Designing an antibody Fv against a Nif11-like leader peptide

The starting design was an antibody Fv, modelled against a Nif11-like leader peptide family natural product from Cyanophyceae.

Starting design: VH: EVQLVESGGGLVQPGGSLRLSCAASGYTLSFLMMHWVRQAPGKGLEWVGYNIHELAVSNYNEKFKGRFTISSDKSKNTAYLQMNSLRAEDTAVYYCSRGNGDEGFDYWGQGTLVTVSS VL: DIQMTQSPSSLSASVGDRVTITCRASQAISNYLAWYQQKPGKAPKLLIYSASSLQTGVPSRFSGSGSGTDFTLTISSLQPEDFATYYCQELYTSPTTFGQGTKVEIK

Target: MSVEAVNQFLQKVAEDQSLQTELASVLGTPNDRDLTTELAKQNGYDFTSEELWAEVQKRQAELTQKQEAGELEMSDEELEAVAGGVSPI

Predicted structure:
Amino acid sequence: MSVEAVNQFLQKVAEDQSLQTELASVLGTPNDRDLTTELAKQNGYDFTSEELWAEVQKRQAELTQKQEAGELEMSDEELEAVAGGVSPI
Amino acid sequence: EVQLVESGGGLVQPGGSLRLSCAASGYTLSFLMMHWVRQAPGKGLEWVGYNIHELAVSNYNEKFKGRFTISSDKSKNTAYLQMNSLRAEDTAVYYCSRGNGDEGFDYWGQGTLVTVSS
Amino acid sequence: DIQMTQSPSSLSASVGDRVTITCRASQAISNYLAWYQQKPGKAPKLLIYSASSLQTGVPSRFSGSGSGTDFTLTISSLQPEDFATYYCQELYTSPTTFGQGTKVEIK
């Protein structure tokens, strides 16, 4: 339930540039998680700061995994051209 | 006194991969809505995507079909653009920029050149 | 995707001239439009946001107007440092898109 509200809020943030403008005044400040939670509540999304933080951490870990997997990717043509050089692992 | 400095550009073969970095500095800088924008030689500006570090929210231009991933590392005050399966048409100067939602992109780095050529 | 069309693609002007550049969106974008200046070898610089708001540090000879689909950037008295390429950008939908640019050259 609360995780659903966090995900709905984050989807709205991704698509709503006016909401992004409101968030610009709070994100990056010392209390940004609590202030973001308050802004979300004012916009009809009900969750706690702890629920927001947990979901953000999960998403950040997923992005890091994608970044690391991308660094190992090589094309078939590049592998053939570099017969003794690069290993994608 | 916000500064953005891109790095990691260079020459790469088609099908290859490259990671660009955008180091940010400034006393109040957050990585809020860090955008990547590219410009092919002699051409206009093209939005690649963005990431809001504090919320782990990302959005991408569908043109790149999952080949590019934007991430960030708050401990290093740095955003990243991972580019995979590179093609000749990806040759461009890549800029990072800070956006404030609907208020435009107010800080830009100097850009880093990526050349995709055999 | 919203398409942004700038007119003209290029123009020649003299110092002191009044210069007008237009930008048309393929659908209504309210006032979510920005204007940028770019000089060769440099990053774009934000001039105008929200269609008509002047960015801090930008000279008052720059102004923006319009809403909906038709937008205008005006330079009231062109200065030597204003010879550059200008871009509009819509910030209404994802992906955000730029116009193709307008090059302003010395006559």

Binder residues carry H: or L: for the heavy or light chain and are numbered sequentially, not by an antibody scheme; target residues have no prefix. All structures and binding changes were computed, not measured in the lab.

CDR-H2 lay across the target's L10, A14 and L27 and reached R59 and Q60. CDR-H1 touched Q20 and L27, while CDR-H3 and the light chain hydrogen-bonded to the helical residues Q17, S18 and T21. The heavy framework met the stretch from K66 to E73. Each mutant was compared with the parent sequence, the best design up to that point.

1. H:Y50→E/H:L55→V left the predicted hold on the target about as it was, and the parent sequence stayed. In CDR-H2, glutamate kept the tyrosine's hydrogen bond to Q20 but lost the one to the A14 backbone. Valine still touched L10 and traded L27 for L23, so a smaller aliphatic side chain seemed tolerable there.

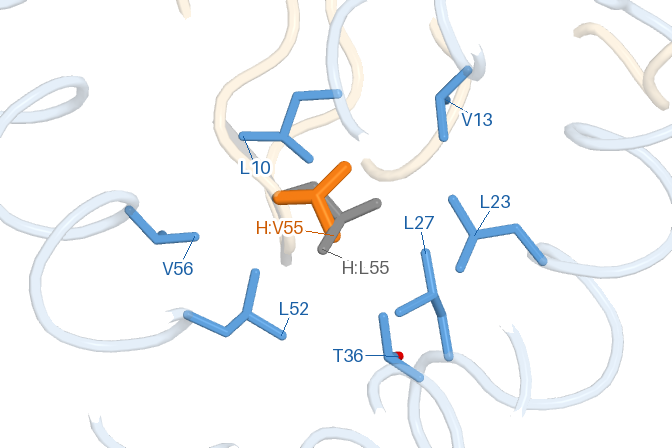
H:L55→V near L10, L23 and L27, with the old side chain gray, the new one orange and target residues blue. Here and below, any dashes link polar atoms that lie close in one sampled model; only those that persist from model to model count as bonds in the text.

2. In simulations, the H:A56→Y mutant was predicted to bind less favorably than the parent sequence and was dropped. The alanine, in CDR-H2, had rested against R59 and Q60. The mutant could not be placed reliably, but a plausible inference is that a ring needed more room than this helix surface offered.

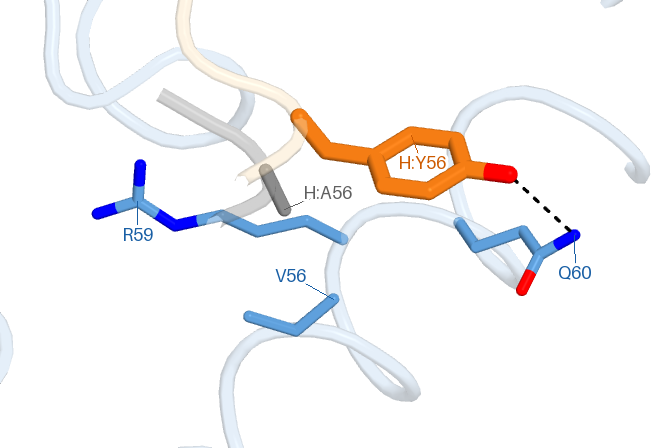
H:A56→Y beside the target's V56, R59 and Q60.

3. According to the prediction, H:L55→F bound worse and was not kept. Leucine had nestled against L10 and L27, whereas the mutant's position was uncertain. Phenylalanine is also hydrophobic, so its size and rigid shape were the likelier problem.

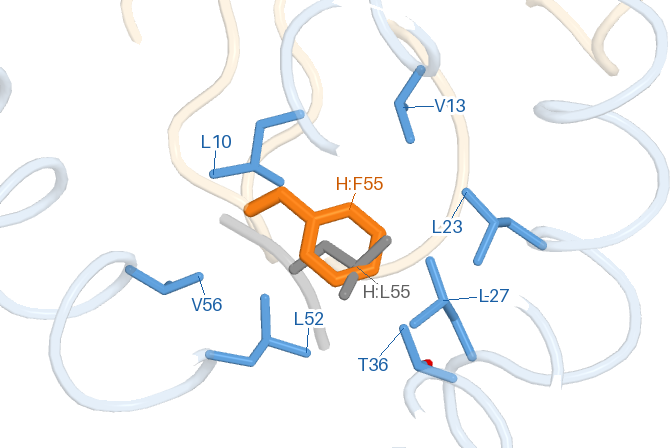
H:L55→F among target residues including L10, L23 and L27.

4. With H:M33→N/H:I52→T/H:S58→G, predicted affinity decreased, and the parent sequence stood. H:M33, in CDR-H1, had leaned on Q20; in CDR-H2, H:I52 had grazed V13 and L27, and H:S58 had grazed L63. No dependable arrangement emerged. Shrinking these side chains may have removed useful surface, but no single swap could be blamed.

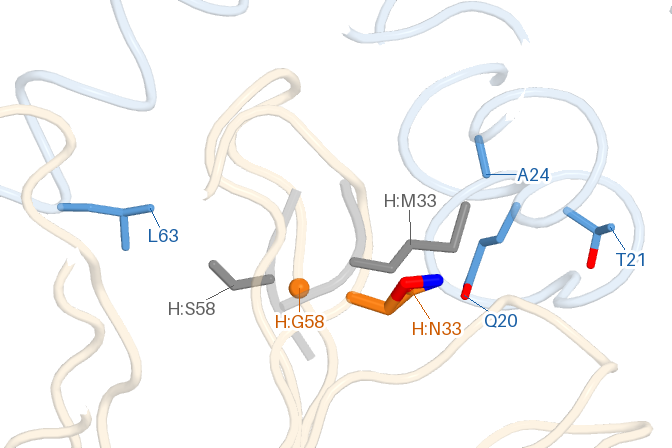
H:M33→N and H:S58→G with Q20, T21, A24 and L63.

5. In a word, the forecast for H:F31→N/H:H53→D was better, and this became the parent sequence. The CDR-H1 phenylalanine had made no lasting contact, but asparagine reached L27. In CDR-H2, histidine had only brushed Q60, whereas aspartate hydrogen-bonded to it through the binder's backbone. The binder also shifted, bringing H:Y50 against A14, so the benefit may have come from reseating the loops.

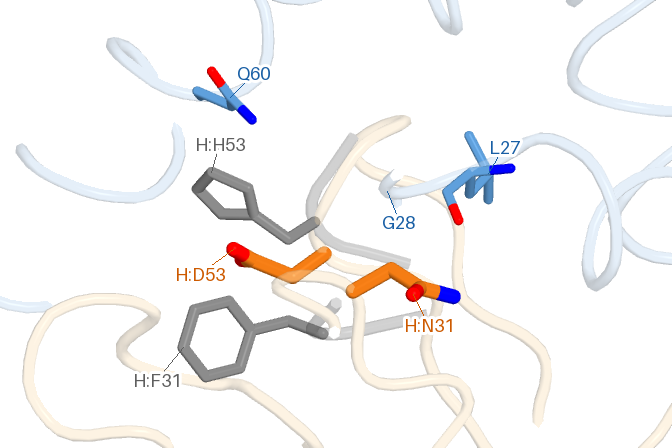
H:F31→N and H:H53→D with L27, G28 and Q60.

6. H:E54→R/H:N100→L/H:D102→A was predicted to make a far tighter binder, and all three swaps were carried forward. In CDR-H2, glutamate had sat near the like-charged D32. Arginine formed a salt bridge with D32 and lay against L27 and W53, although it was close to the positive R33. In CDR-H3, both new residues kept the backbone hydrogen bonds to T21, and H:A102 kept the one to Q17, while the aspartate's side-chain bonds to S18 and T21 disappeared. Turning repulsion into attraction was an appealing explanation, but that swap was never tested alone.

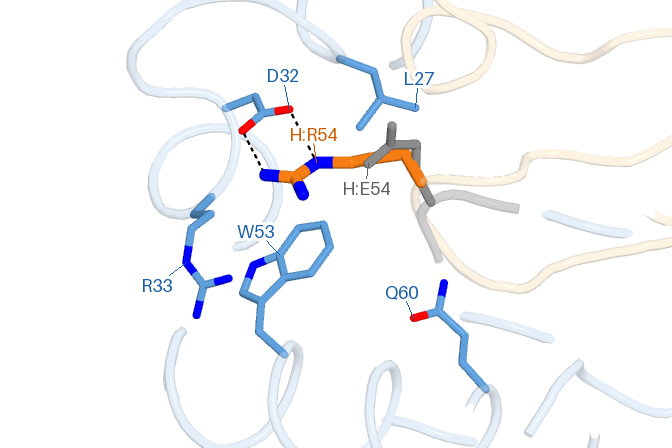
H:E54→R with L27, D32, R33, W53 and Q60.

7. H:N31→V/H:D53→N left the modelled hold far looser and was discarded. H:N31 had by then settled against G28, and the H:D53 backbone was bonded to Q60. The mutant gave no trustworthy structure. Asparagine could in principle make the same backbone bond, so the old contacts did not explain the loss.

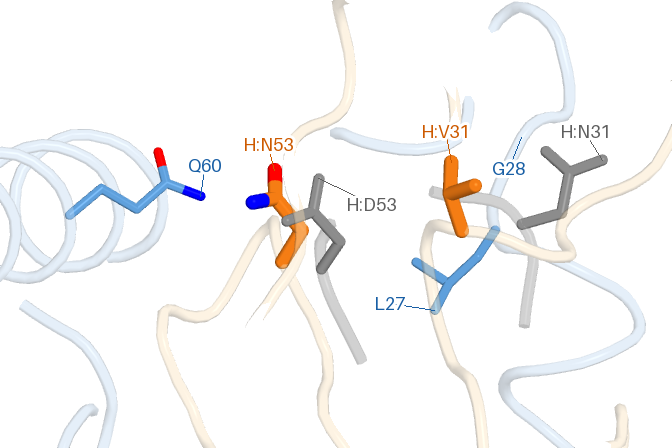
H:N31→V and H:D53→N near L27, G28 and Q60, with the mutant laid onto the earlier pose.

8. In the modelled complex, H:A56→L/H:G101→I was predicted to bind far less favorably, so the parent sequence remained. Leucine added V56 to the alanine's contacts with R59 and Q60. Isoleucine pressed on Q17, where the CDR-H3 glycine had only skimmed Q17, Q20 and T21. The binder moved, losing the backbone bonds from H:D53 to Q60 and from H:L100 to T21. The added bulk probably pried these apart.

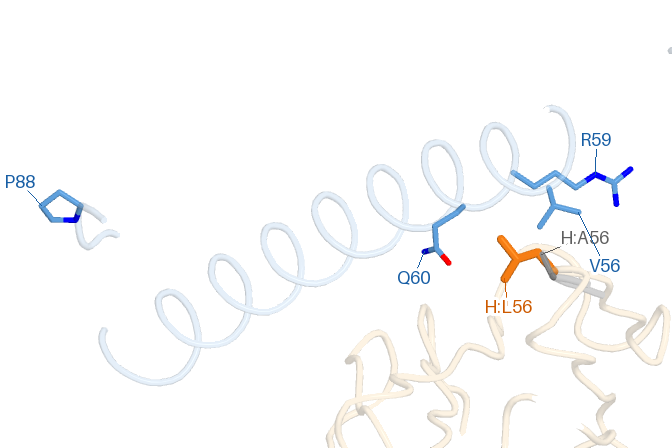
H:A56→L with V56, R59, Q60 and P88.

9. According to the prediction, H:A56→K/H:L100→R bound worse, and it was set aside. The binder adopted a different pose, in which lysine had no stable partner and arginine had left T21 for T64 and the A61 backbone. A long, positive side chain may have been unwelcome beside R59, though either swap could have caused the move.

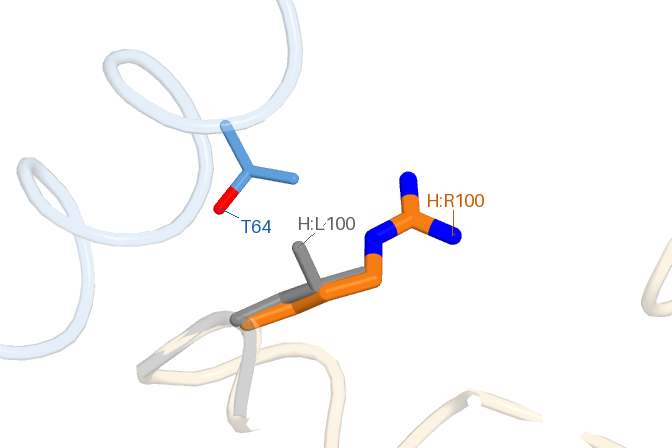
H:L100→R near T64, with the old binder laid onto the new pose.

10. For H:L32→W/H:A56→D/L:L91→M, computed affinity fell sharply, and nothing was retained. H:L32, in CDR-H1, had touched A24, H:A56 had met R59 and Q60, and L:L91, in CDR-L3, had brushed Q17. The new complex was too uncertain to read. Any attraction between aspartate and R59 failed to rescue the combination.

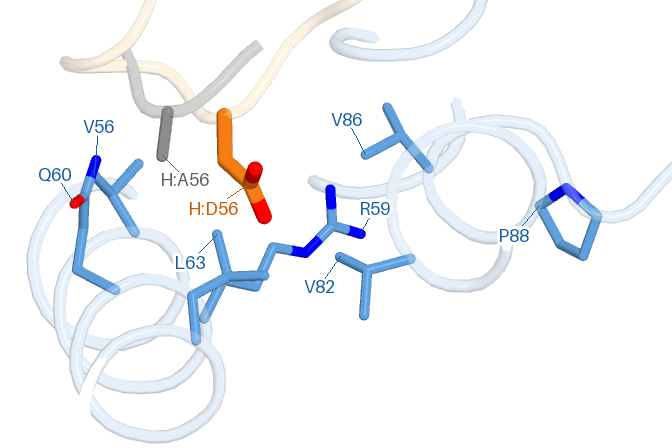
H:A56→D among target residues including V56, R59 and Q60.

11. Summed up briefly, H:M33→Q was predicted to be far worse, and methionine stayed. It had lain against Q20, and without it the binder found no well-defined seat. Glutamine is similar in length but polar, which suggested that the position needed a nonpolar surface, consistent with the asparagine in mutant 4.

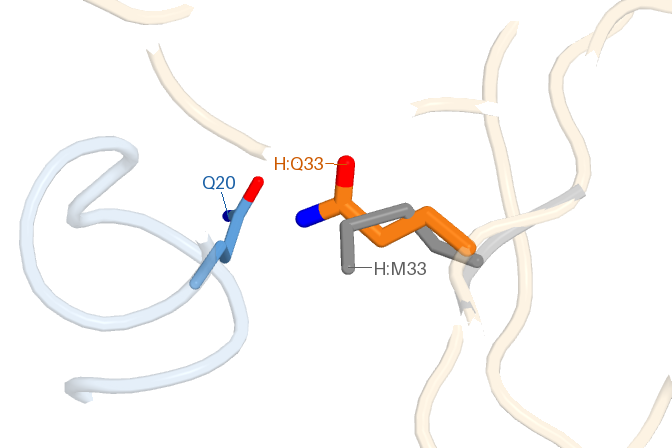
H:M33→Q beside Q20, with the mutant laid onto the earlier pose.

12. H:Y50→L was expected to make a tighter binder, and it became the parent sequence. Tyrosine had covered A14 and Q20, hydrogen-bonding to Q20 and to the V13 and A14 backbone. Leucine made only glancing contact with A14 and Q20, but H:M33 now reached L23 and A24. The smaller side chain perhaps let that methionine settle closer, outweighing the lost hydrogen bonds.

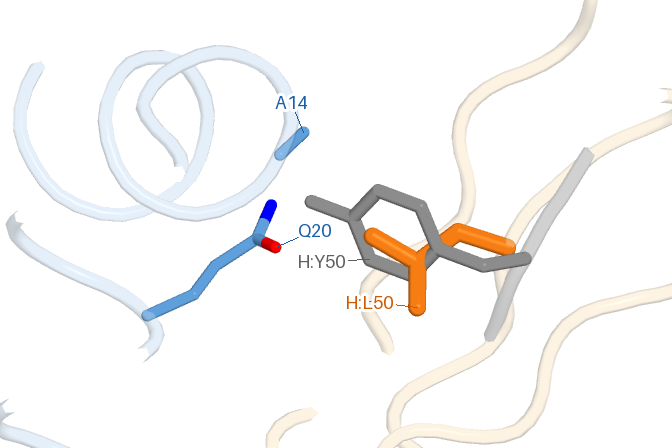
H:Y50→L with A14 and Q20, the old binder laid onto the new pose.

13. H:G101→E left the predicted hold far looser and was rejected. Glutamate leaned on Q17, which glycine had hardly touched, and the binder shifted. The backbone bonds from H:L100 to T21 and from H:A102 to Q17 were lost. Glycine probably allowed CDR-H3 to lie close enough to the helix to make them.

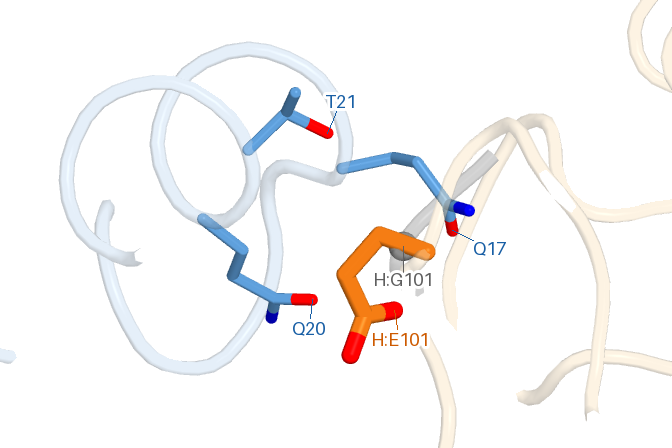
H:G101→E with Q17, Q20 and T21, the old binder laid onto the new pose.

14. In simulations, H:R54→H/H:N59→H/L:L91→F was computed to bind far less favorably, and the parent sequence was unchanged. H:H54 still touched L27, but lost W53 and replaced the D32 salt bridge with a hydrogen bond. In CDR-H2, H:H59 touched A14 and E15 but lacked the asparagine's bond to the A14 backbone. L:F91 made fuller contact with Q17, and the pose shifted. The new contacts apparently did not make up for the lost ones.

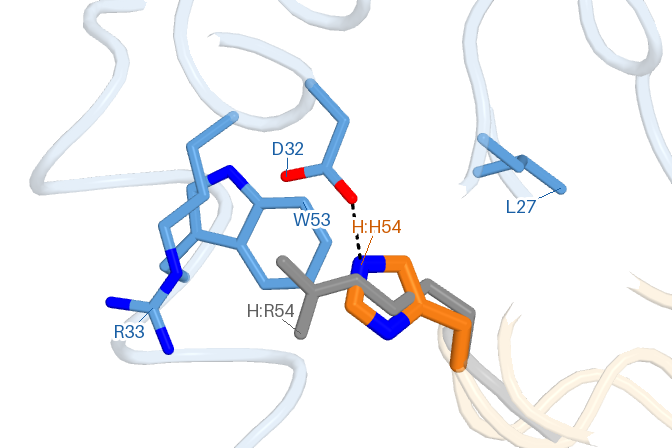
H:R54→H with L27, D32, R33 and W53.

15. According to the prediction, H:L50→E bound far worse, so leucine was retained. It had sat lightly on A14 and Q20; the mutant could not be positioned with any certainty. A charge near E15 might be costly, yet glutamate was tolerated in mutant 1, so any penalty seemed to depend on the surrounding sequence.

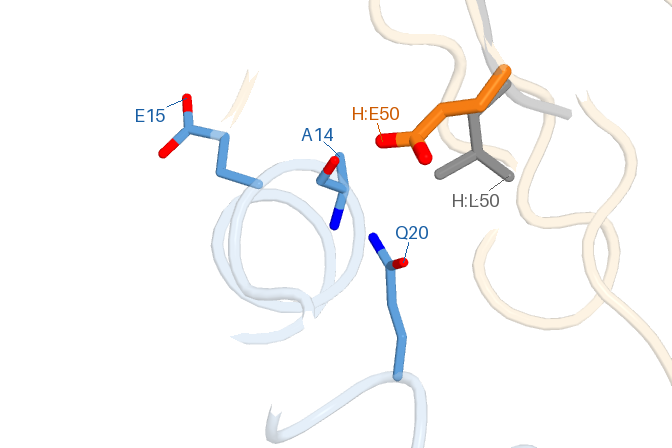
H:L50→E near A14, E15 and Q20, with the mutant laid onto the earlier pose.

16. With H:L55→Y, predicted affinity decreased steeply, and the swap was not adopted. Leucine now lay against L23 and W53, while tyrosine yielded no reliable complex. Like the phenylalanine of mutant 3, the ring was probably too large for this hydrophobic patch.

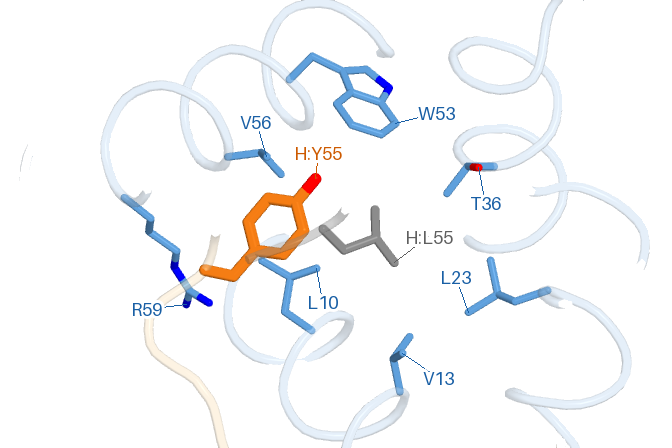
H:L55→Y among L10, L23, W53 and nearby target residues, with the mutant laid onto the earlier pose.

17. The computed verdict on H:G101→Y/H:A102→Y was far worse, and the parent sequence held. The tyrosines met Q17 and T21 respectively, but the backbone bonds of H:L100 and H:A102 vanished. As the binder shifted, H:M33 also left L23 and A24. Bulk again seemed to push CDR-H3 off the helix.

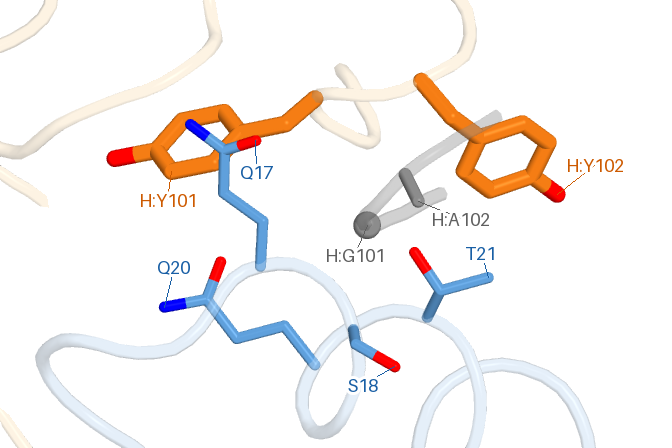
H:G101→Y and H:A102→Y with Q17, S18, Q20 and T21.

18. H:Y27→D was predicted to make the binder neither appreciably tighter nor looser, and was not carried forward. The CDR-H1 tyrosine had only grazed the target's L27, and aspartate made no persistent contact. This peripheral position appeared to contribute little.

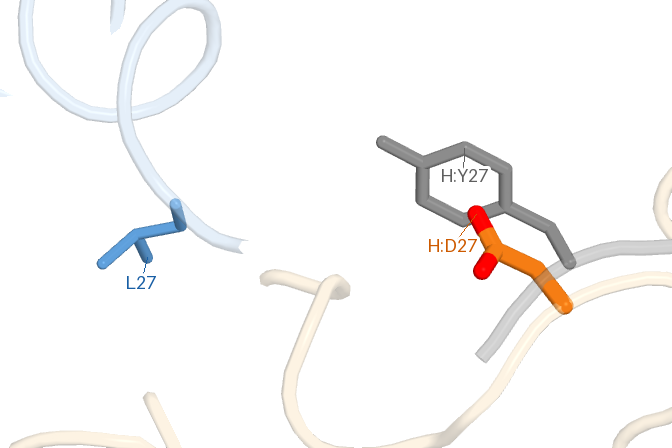
H:Y27→D near the target's L27.

The best design overall was mutant 12, which carried H:F31→N/H:Y50→L/H:H53→D/H:E54→R/H:N100→L/H:D102→A. It was predicted to bind far better than the start, with a confidently modelled interface.

Final design: VH: EVQLVESGGGLVQPGGSLRLSCAASGYTLSNLMMHWVRQAPGKGLEWVGLNIDRLAVSNYNEKFKGRFTISSDKSKNTAYLQMNSLRAEDTAVYYCSRGLGAEGFDYWGQGTLVTVSS VL: DIQMTQSPSSLSASVGDRVTITCRASQAISNYLAWYQQKPGKAPKLLIYSASSLQTGVPSRFSGSGSGTDFTLTISSLQPEDFATYYCQELYTSPTTFGQGTKVEIK

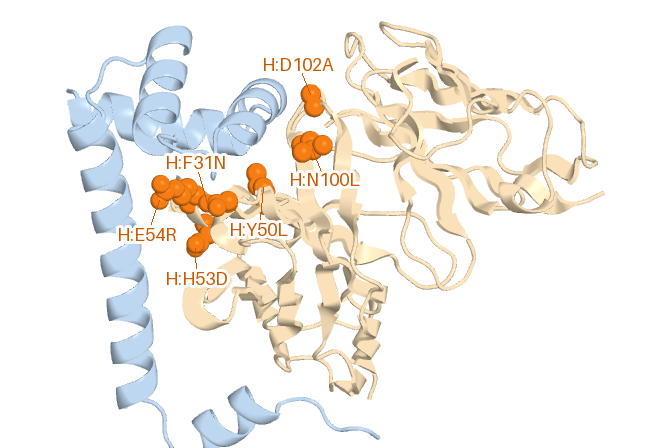
The whole final complex, with the target pale blue, the binder pale orange and the side chains that differ from the start as orange spheres.

The predictions favored nonpolar side chains of moderate size against the target's helices: methionine at H:33 on Q20, L23 and A24, leucine at H:55 on L23 and W53, and leucine over tyrosine at H:50. H:V57, never varied, covered L10 and A14. The favored design also placed arginine at H:54 against D32, L27 and W53, with H:N31, H:D53 and H:N59 at G28, Q60 and A14, although these were only changed in combinations.

They also favored a close approach, with alanine at H:56 beside R59, and glycine at H:101 next to alanine at H:102, where the CDR-H3 backbone bonded to Q17 and T21. The choices to avoid were aromatic rings at H:55, larger residues at H:56 or H:101, polar amides at H:33 and, in the final background, glutamate at H:50.